# Design review: a helical minibinder against a Brevundimonas DUF6916 protein

A phenylalanine on a strand, with valines, an isoleucine and a loop glutamine nearby, was the landmark of this site on the target, a DUF6916 family protein from Brevundimonas.

Target sequence: MKLLAIQDFAAARNQTFDLTMGADTSMPLTLVEVKSLSPTLAPGTMRAPFSLMFRSQSAVVLPQKIYGLRNAVMGALQVFLVPVARDREGIVYQAVFN

Starting binder, 91 residues: EKKLINKLIKTIQKLLKELKKLKSDKYELFIKSQRKFFKSLKEAKSKYKDDDPEYVDFFKSEYGFEVTEEKVSELIANMKLQIKIFKKEDQ

Predicted structure:
Amino acid sequence: MKLLAIQDFAAARNQTFDLTMGADTSMPLTLVEVKSLSPTLAPGTMRAPFSLMFRSQSAVVLPQKIYGLRNAVMGALQVFLVPVARDREGIVYQAVFN
Amino acid sequence: EKKLINKLIKTIQKLLKELKKLKSDKYELFIKSQRKFFKSLKEAKSKYKDDDPEYVDFFKSEYGFEVTEEKVSELIANMKLQIKIFKKEDQ
């Protein structure tokens, strides 16, 4: 089992992640922010926490749930996405890794 | 499995009370998402019996998670951290 850390996502910033919607359907997301939430490990944790922001240009707000994402560099991921903001450039989703 | 879903429901209910204290509109979409998730979990809980195989399939297909102690604990921890982030940003 491989524990993902902030540096695994740093190289994928501004790249496209394809969100799986169905068997042959996907929605592109752009990884627009990779942010450290704490500079150090909290006692009893194995990973410094970080957050990711993904932007969709679709007008549809996806519900909060775990989605399959795929990216050429990182491969397949299962990520809990929460819609957090909407502006004229689309909808922003946040994922928190703790 | 219904015990784990009850844990999620109670956690979300507490988080919604904390979110009501935030007066900024910038968290509107986040708050809406938590309310929808809360409603969906309650509806699923009332619809399915504890040992119903459709219960497990429903959550996997609708929300992408398996109803296990490990997955539910992970979701709860991440939700608490998301609220902590937003409370700090609201300050």

That landmark, target Phe80, initially met binder Phe37 from helix 2 and Leu75 from helix 4. Helix 2 also covered the target strand from Val82 to Ala85, helix 3 met target Ile66, and helix 4 reached target Leu37, Val96 and Asn98. All structures and outcomes here were computed by a predictive model, and none was measured. Each round changed the baseline, meaning the best design up to that point.

## Around target Phe80, Gln64 and Ile66

Round 1 made the change Leu75Ile in helix 4, where the leucine rested on target Phe80. In terms of predicted binding, it was neither a clear gain nor a loss, and the baseline stayed. Isoleucine met the same ring, suggesting that this contact tolerated a shift in side-chain branching.

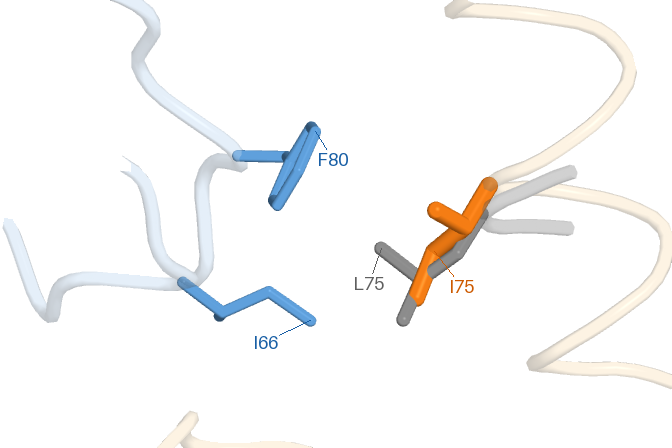
Binder Leu75Ile beside target Ile66 and Phe80, with the old side chain gray, the new one orange and target residues blue. Each close-up shows one of several predicted models, with close polar atoms joined by dashes; the text counts only contacts that most of the models share.

Round 2 tried Gln34Gly in helix 2, where the glutamine hydrogen-bonded to target Gln64. Predicted affinity declined, and the change was dropped. Glycine hardly reached Gln64, and binder Phe30 lost target Val84, although binder Ser33 gained hydrogen bonding to Gln64. Removing the side chain probably left a gap, and glycine also tends to destabilize helices.

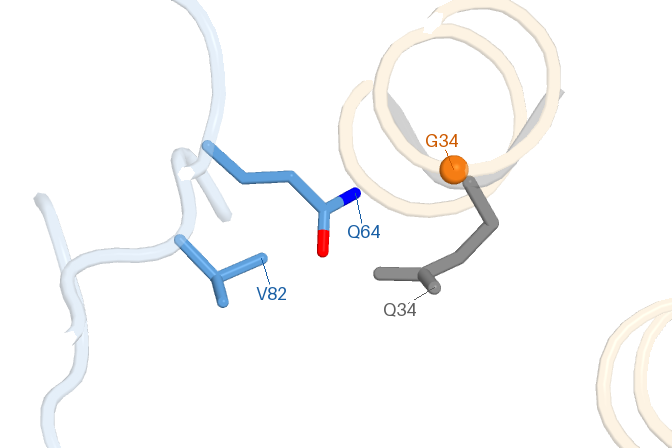
Binder Gln34Gly with target Gln64 and Val82.

Round 3 introduced Tyr63Met in helix 3, where the tyrosine shared a backbone-to-backbone hydrogen bond with target Ile66. The result for modelled binding was a gain, and Met63 entered the baseline. Methionine only grazed target Lys65 and Ile66, and binder Leu29 lost target Val61, so the contacts did not explain the improvement.

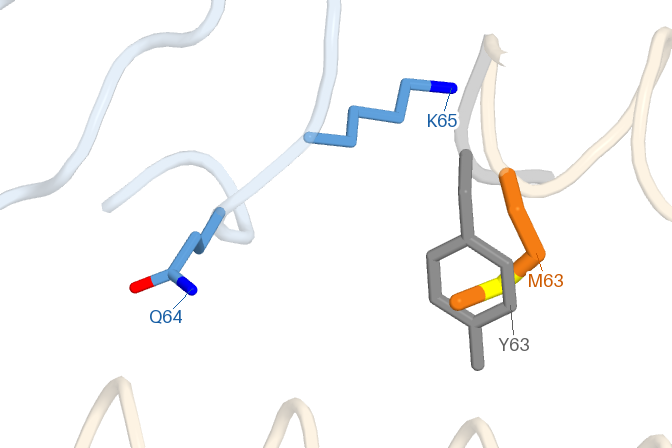
Binder Tyr63Met with target Gln64 and Lys65.

## The nonpolar face of helix 2

Round 4 tested Leu29Ser, replacing a leucine that lay across target Pro83, Val84 and Ala85. Predicted binding dropped sharply, so leucine stayed. The model could no longer place the binder reliably. Serine was probably too short and polar to cover this nonpolar stretch.

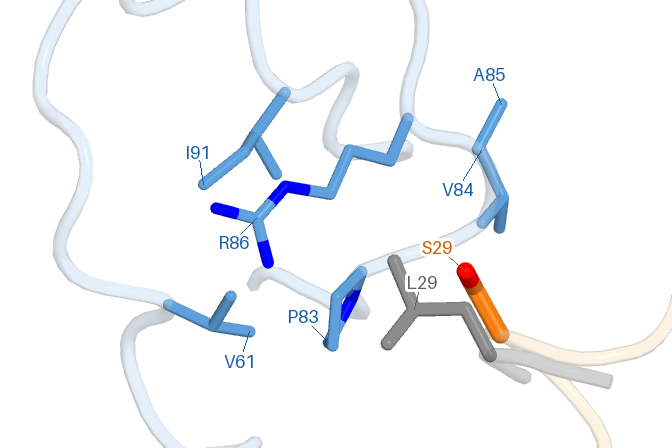
Binder Leu29Ser with target Val61, Pro83, Val84, Ala85, Arg86 and Ile91.

Round 5 made Phe37Ile, where the ring sat against target Gln64 and Phe80. This left the binder's modelled hold far looser and was rejected. Isoleucine kept Gln64 but lost Phe80. Binder Met63 picked up Phe80 and binder Phe30 gained a backbone bond to target Pro83, while helix 4 lost contacts with target Ile66 and Val84. The aromatic ring's reach seemed important for seating the binder.

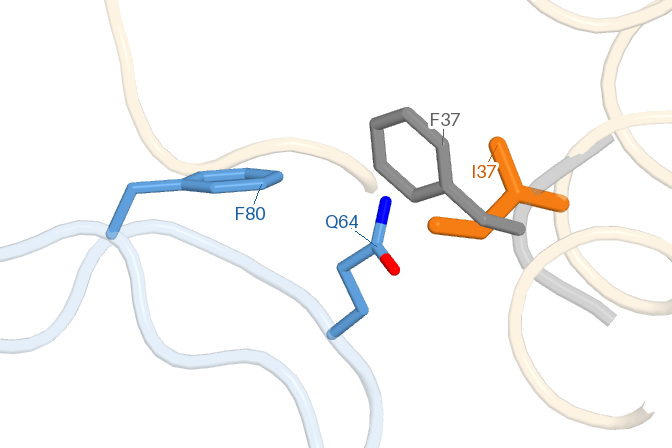
Binder Phe37Ile with target Gln64 and Phe80.

## Helix 4 at target Val96

Round 6 tried Asn78Tyr. The asparagine touched target Val96 and hydrogen-bonded to its backbone. The computed call was that binding went down, and the baseline stood. Tyrosine spread over target Phe80, Val82 and Val96 without that bond, while binder Lys71 and Leu75 lost target Ile66. Its bulk may have displaced the helix.

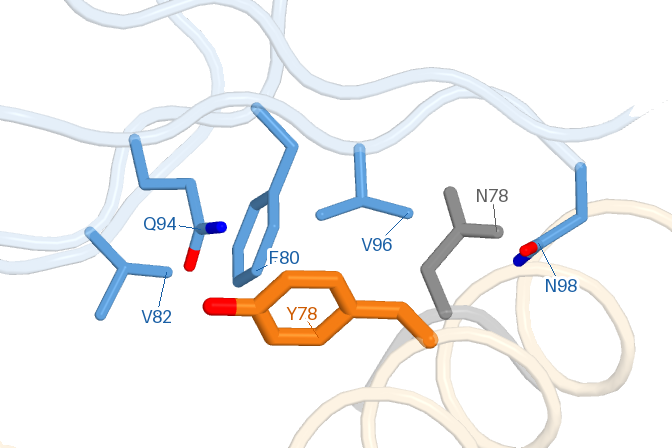
Binder Asn78Tyr with target Phe80, Val82, Gln94, Val96 and Asn98.

Round 7 introduced Leu81Phe, where the leucine nestled among target Leu37, Val96 and Asn98. For predicted binding this was a step backward, and it was not kept. Phenylalanine retained those partners and added target Pro49. The contacts offered no clear cause, though a rigid ring may have fitted less comfortably than an aliphatic chain.

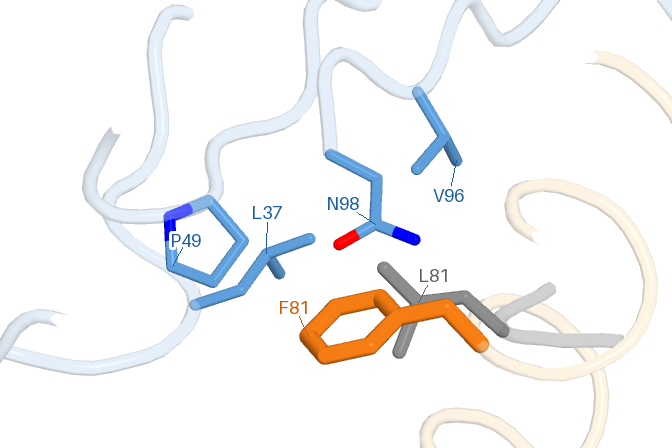
Binder Leu81Phe with target Leu37, Pro49, Val96 and Asn98.

## Helix 2 between target Gln64 and Pro83

Round 8 tested Gln34Tyr, replacing the glutamine that hydrogen-bonded to target Gln64. Predicted affinity improved, and Tyr34 joined Met63 in the baseline. The ring lay against target Gln64 and Val82. Binder Ser33 gained a hydrogen bond to Gln64 and binder Met79 reached target Phe80, although binder Leu29 lost target Val84 and binder Leu75 lost target Ile66. Tyrosine probably filled the space between loop and strand while the serine supplied the polar partner.

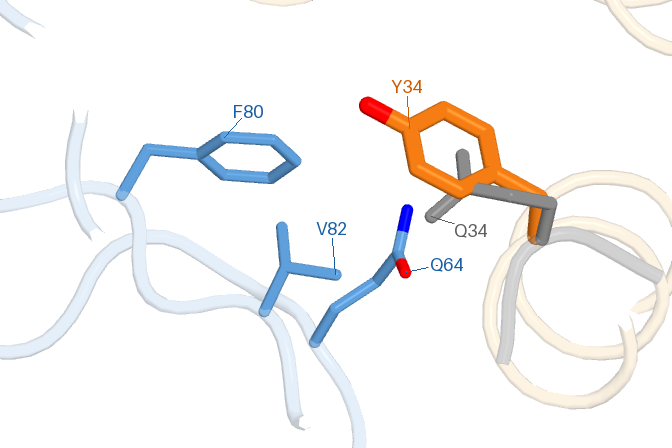
Binder Gln34Tyr with target Gln64, Phe80 and Val82.

Round 9 combined Leu29Arg and Ser33Pro. The leucine touched target Pro83 and Ala85, while the serine touched Pro83 and hydrogen-bonded to target Gln64. Modelled binding showed a large loss, and neither change was kept. No dependable bound arrangement emerged. Proline removes the hydroxyl and can disrupt a helix, but this round could not divide the blame.

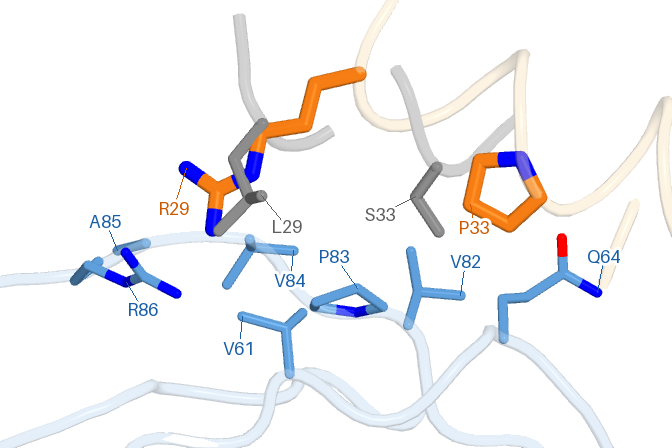
Binder Leu29Arg and Ser33Pro with target Val61, Gln64 and Val82 through Arg86.

## The flanks of helices 2 and 4

Round 10 made Asn78Gln, lengthening the amide side chain that bonded to the backbone of target Val96. Predicted binding stayed about level, and the baseline kept asparagine. Glutamine leaned on Val96 without the hydrogen bond, suggesting that the bond was dispensable and that tyrosine's problem had been its size or shape.

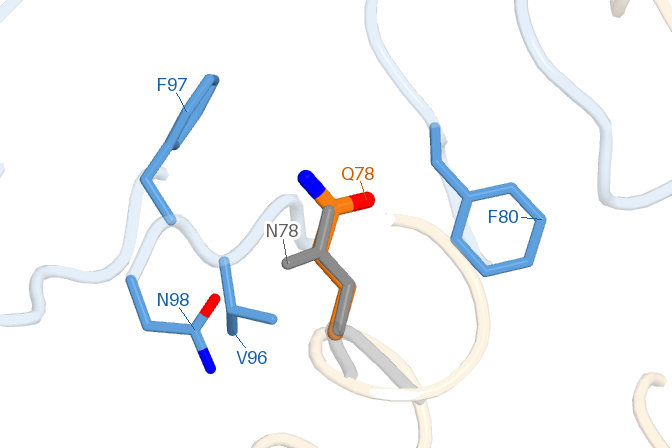
Binder Asn78Gln with target Phe80, Val96, Phe97 and Asn98.

Round 11 tried Lys84Phe, at a helix 4 position with no consistent target contact. It left the predicted hold much looser and was discarded. The ring and binder Leu81 both reached target Leu41, and binder Met63 gained a backbone bond to target Ile66. Binder Asn78 switched its hydrogen bond from target Val96 to Asn98, and binder Gln82 lost its bond to target Gln94. Engaging Leu41 may have drawn helix 4 out of position.

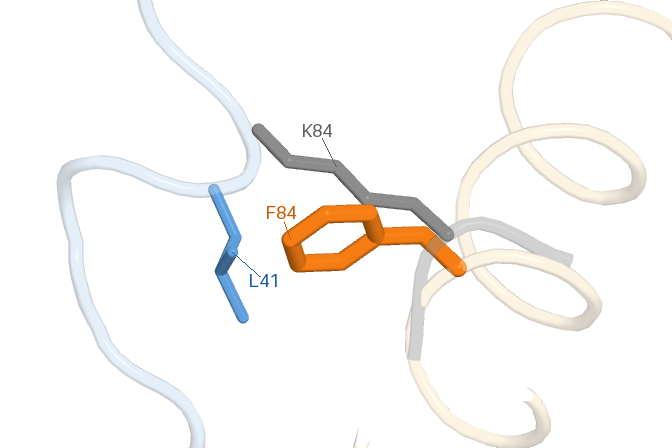
Binder Lys84Phe with target Leu41.

Round 12 paired Phe30Ala with Asn78Gln. The phenylalanine covered target Val82 and Val84, and the asparagine bonded to the backbone of target Val96. The prediction was that binding went up, and both changes entered the baseline. Alanine kept only Val84, glutamine rested on Val96, and binder Leu29 regained Val84. Asn78Gln alone had been neutral on the same baseline, which pointed to Phe30Ala, by itself or in concert with it. The smaller residue perhaps let helix 2 settle better.

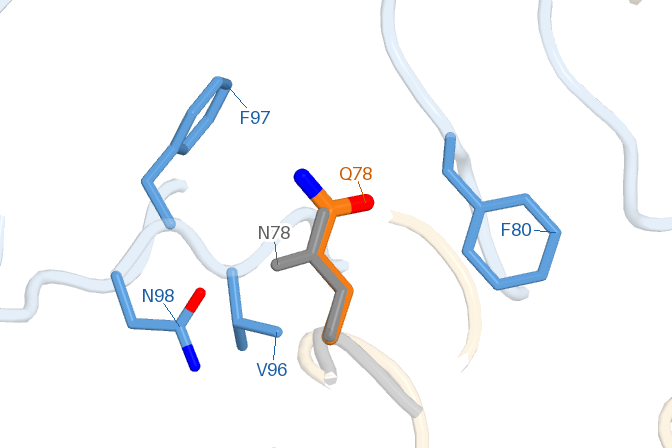
Binder Asn78Gln, one of the paired changes, with target Phe80, Val96, Phe97 and Asn98.

## The contact face of helix 4

Round 13 introduced Gln82Asn. The glutamine lay against target Val82 and Val96 and hydrogen-bonded to target Gln94. In predicted binding this was a large step backward, so glutamine stayed. Asparagine kept the bond and Val96 but lost Val82, and binder Leu81 lost target Leu37. New contacts from binder Met63 and Ile85 to target Ile66 and Gln94, respectively, did not compensate. Glutamine's extra methylene probably allowed it to bond and cover both valines at once.

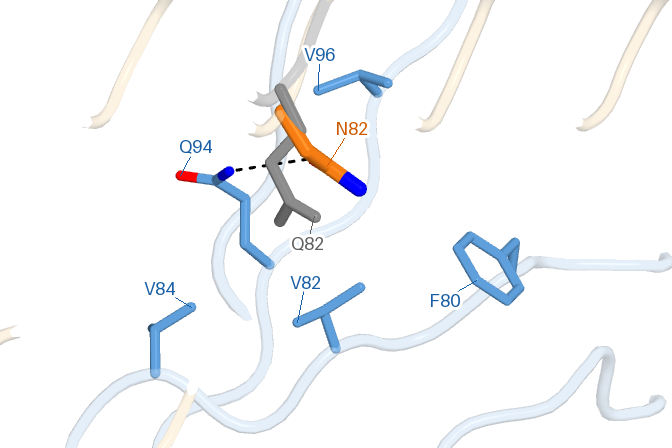
Binder Gln82Asn with target Phe80, Val82, Val84, Gln94 and Val96.

Round 14 combined Leu75Val and Leu81Ile. The first leucine touched target Phe80, and the second touched target Leu37, Val96 and Asn98. Computed affinity showed no real departure from the baseline, which was retained. Valine met target Ile66 and Phe80, while isoleucine gave up Leu37. Binder Met63 and Gln78 gained bonds to the target backbone, and binder Gln82 lost Val96. These gains and losses may have cancelled.

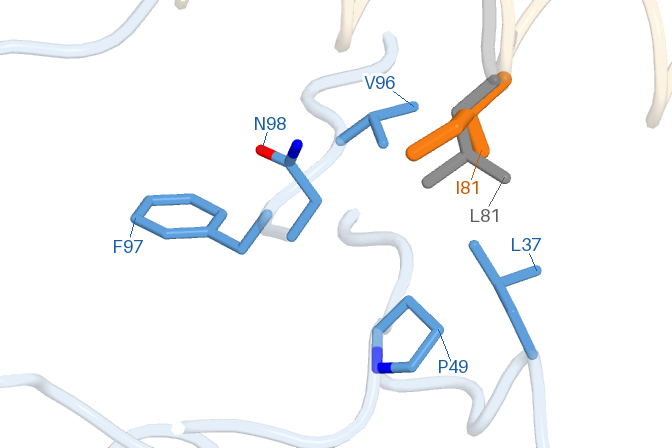
Binder Leu81Ile, one of the paired changes, with target Leu37, Pro49, Val96, Phe97 and Asn98.

## The target's Gln64 loop and neighboring strands

Round 15 tested Tyr34Asn with Met63Arg. The tyrosine sat on target Gln64 and Val82, and the methionine brushed target Lys65 and Ile66. The result was a loss in modelled binding, and the pair was dropped. Asparagine hydrogen-bonded to Gln64 but missed Val82, arginine made a backbone bond to Ile66, and binder Ser61 lost its backbone bond to Lys65. Reduced coverage at binder position 34 would fit the earlier rounds, but neither change was isolated.

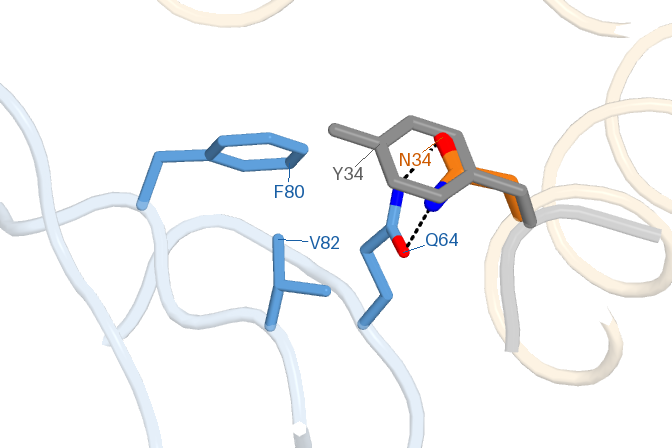
Binder Tyr34Asn, one of the paired changes, with target Gln64, Phe80 and Val82.

Round 16 paired Leu29Arg with Phe37Ile. The leucine covered target Pro83, Val84 and Ala85, and the phenylalanine met target Gln64 and Phe80. Predicted binding fell, and the baseline stood. Arginine kept the leucine's partners but also met target Arg86, bringing positive charges together. Isoleucine again missed Phe80, binder Ala30 lost Val84, and binder Met63 gained a backbone bond to target Ile66. Repulsion and the missing ring could both have contributed.

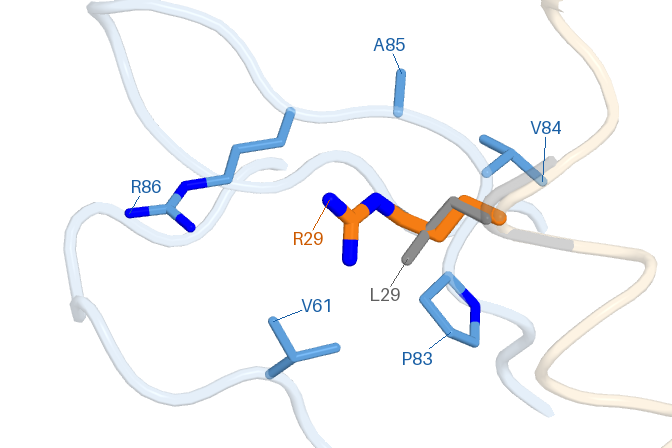
Binder Leu29Arg, one of the paired changes, with target Val61, Pro83, Val84, Ala85 and Arg86.

Round 17 made Leu75Phe, replacing the leucine against target Phe80. This left the modelled hold far looser, and leucine stayed. The ring touched target Ile66 and Phe80, binder Ala30 gained a backbone bond to target Pro83, and binder Ser61 lost its bond to target Lys65. Valine had reached the same partners in a neutral pair of changes, so excess bulk was the likely problem.

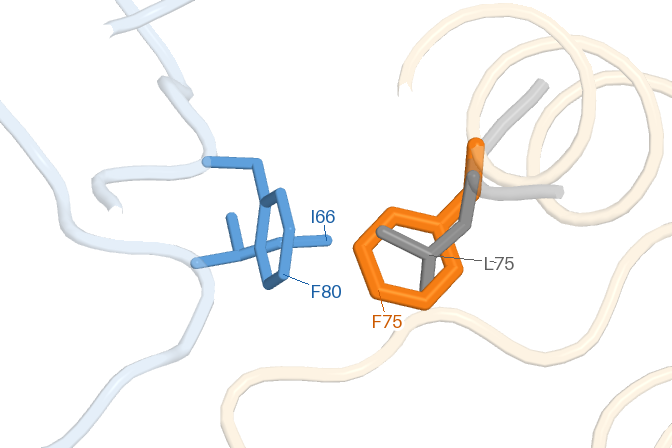
Binder Leu75Phe with target Ile66 and Phe80.

## The whole interface

The best design came from round 12 and carried Phe30Ala, Gln34Tyr, Tyr63Met and Asn78Gln. Its predicted binding was far better than that of the start, and its interface was modelled with confidence.

Final binder: EKKLINKLIKTIQKLLKELKKLKSDKYELAIKSYRKFFKSLKEAKSKYKDDDPEYVDFFKSEMGFEVTEEKVSELIAQMKLQIKIFKKEDQ

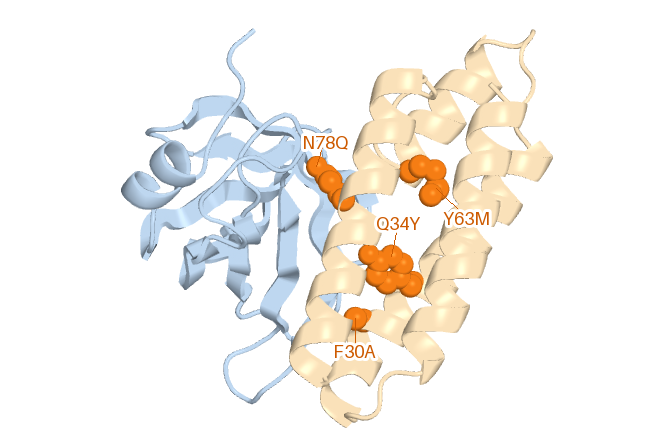
The final complex, with the target pale blue, the binder pale orange and side chains that differ from the start as orange spheres.

On binder helix 2, the predictions favored leucine at 29 over target Pro83 to Ala85, tyrosine at 34 bridging target Gln64 and Val82, and phenylalanine at 37 against target Phe80. These worked best with a small alanine at 30, while serine at 33 supplied a hydrogen bond to Gln64. On helix 3, methionine was preferred to tyrosine at 63 for reasons that remained unclear.

On binder helix 4, they favored moderately sized aliphatic residues at 75, against target Phe80, and at 81, beside target Val96. Either amide side chain served at 78, whereas 82 called for glutamine's reach to target Val82 and Gln94. Binder Phe65, Met79, Ile85 and Phe86 added nonpolar contacts but were never varied.

The predictions argued against aromatic rings at binder positions 75, 78, 81 and 84, and against serine at 29, glycine at 34, isoleucine at 37 and asparagine at 82. Proline at 33 and arginine at 29, near target Arg86, also looked unfavorable, as did asparagine at 34 with arginine at 63, though all were tested only in pairs. Overall, the predictions favored rings on helix 2 around target Gln64 and Phe80, with slimmer side chains along the middle of helix 4.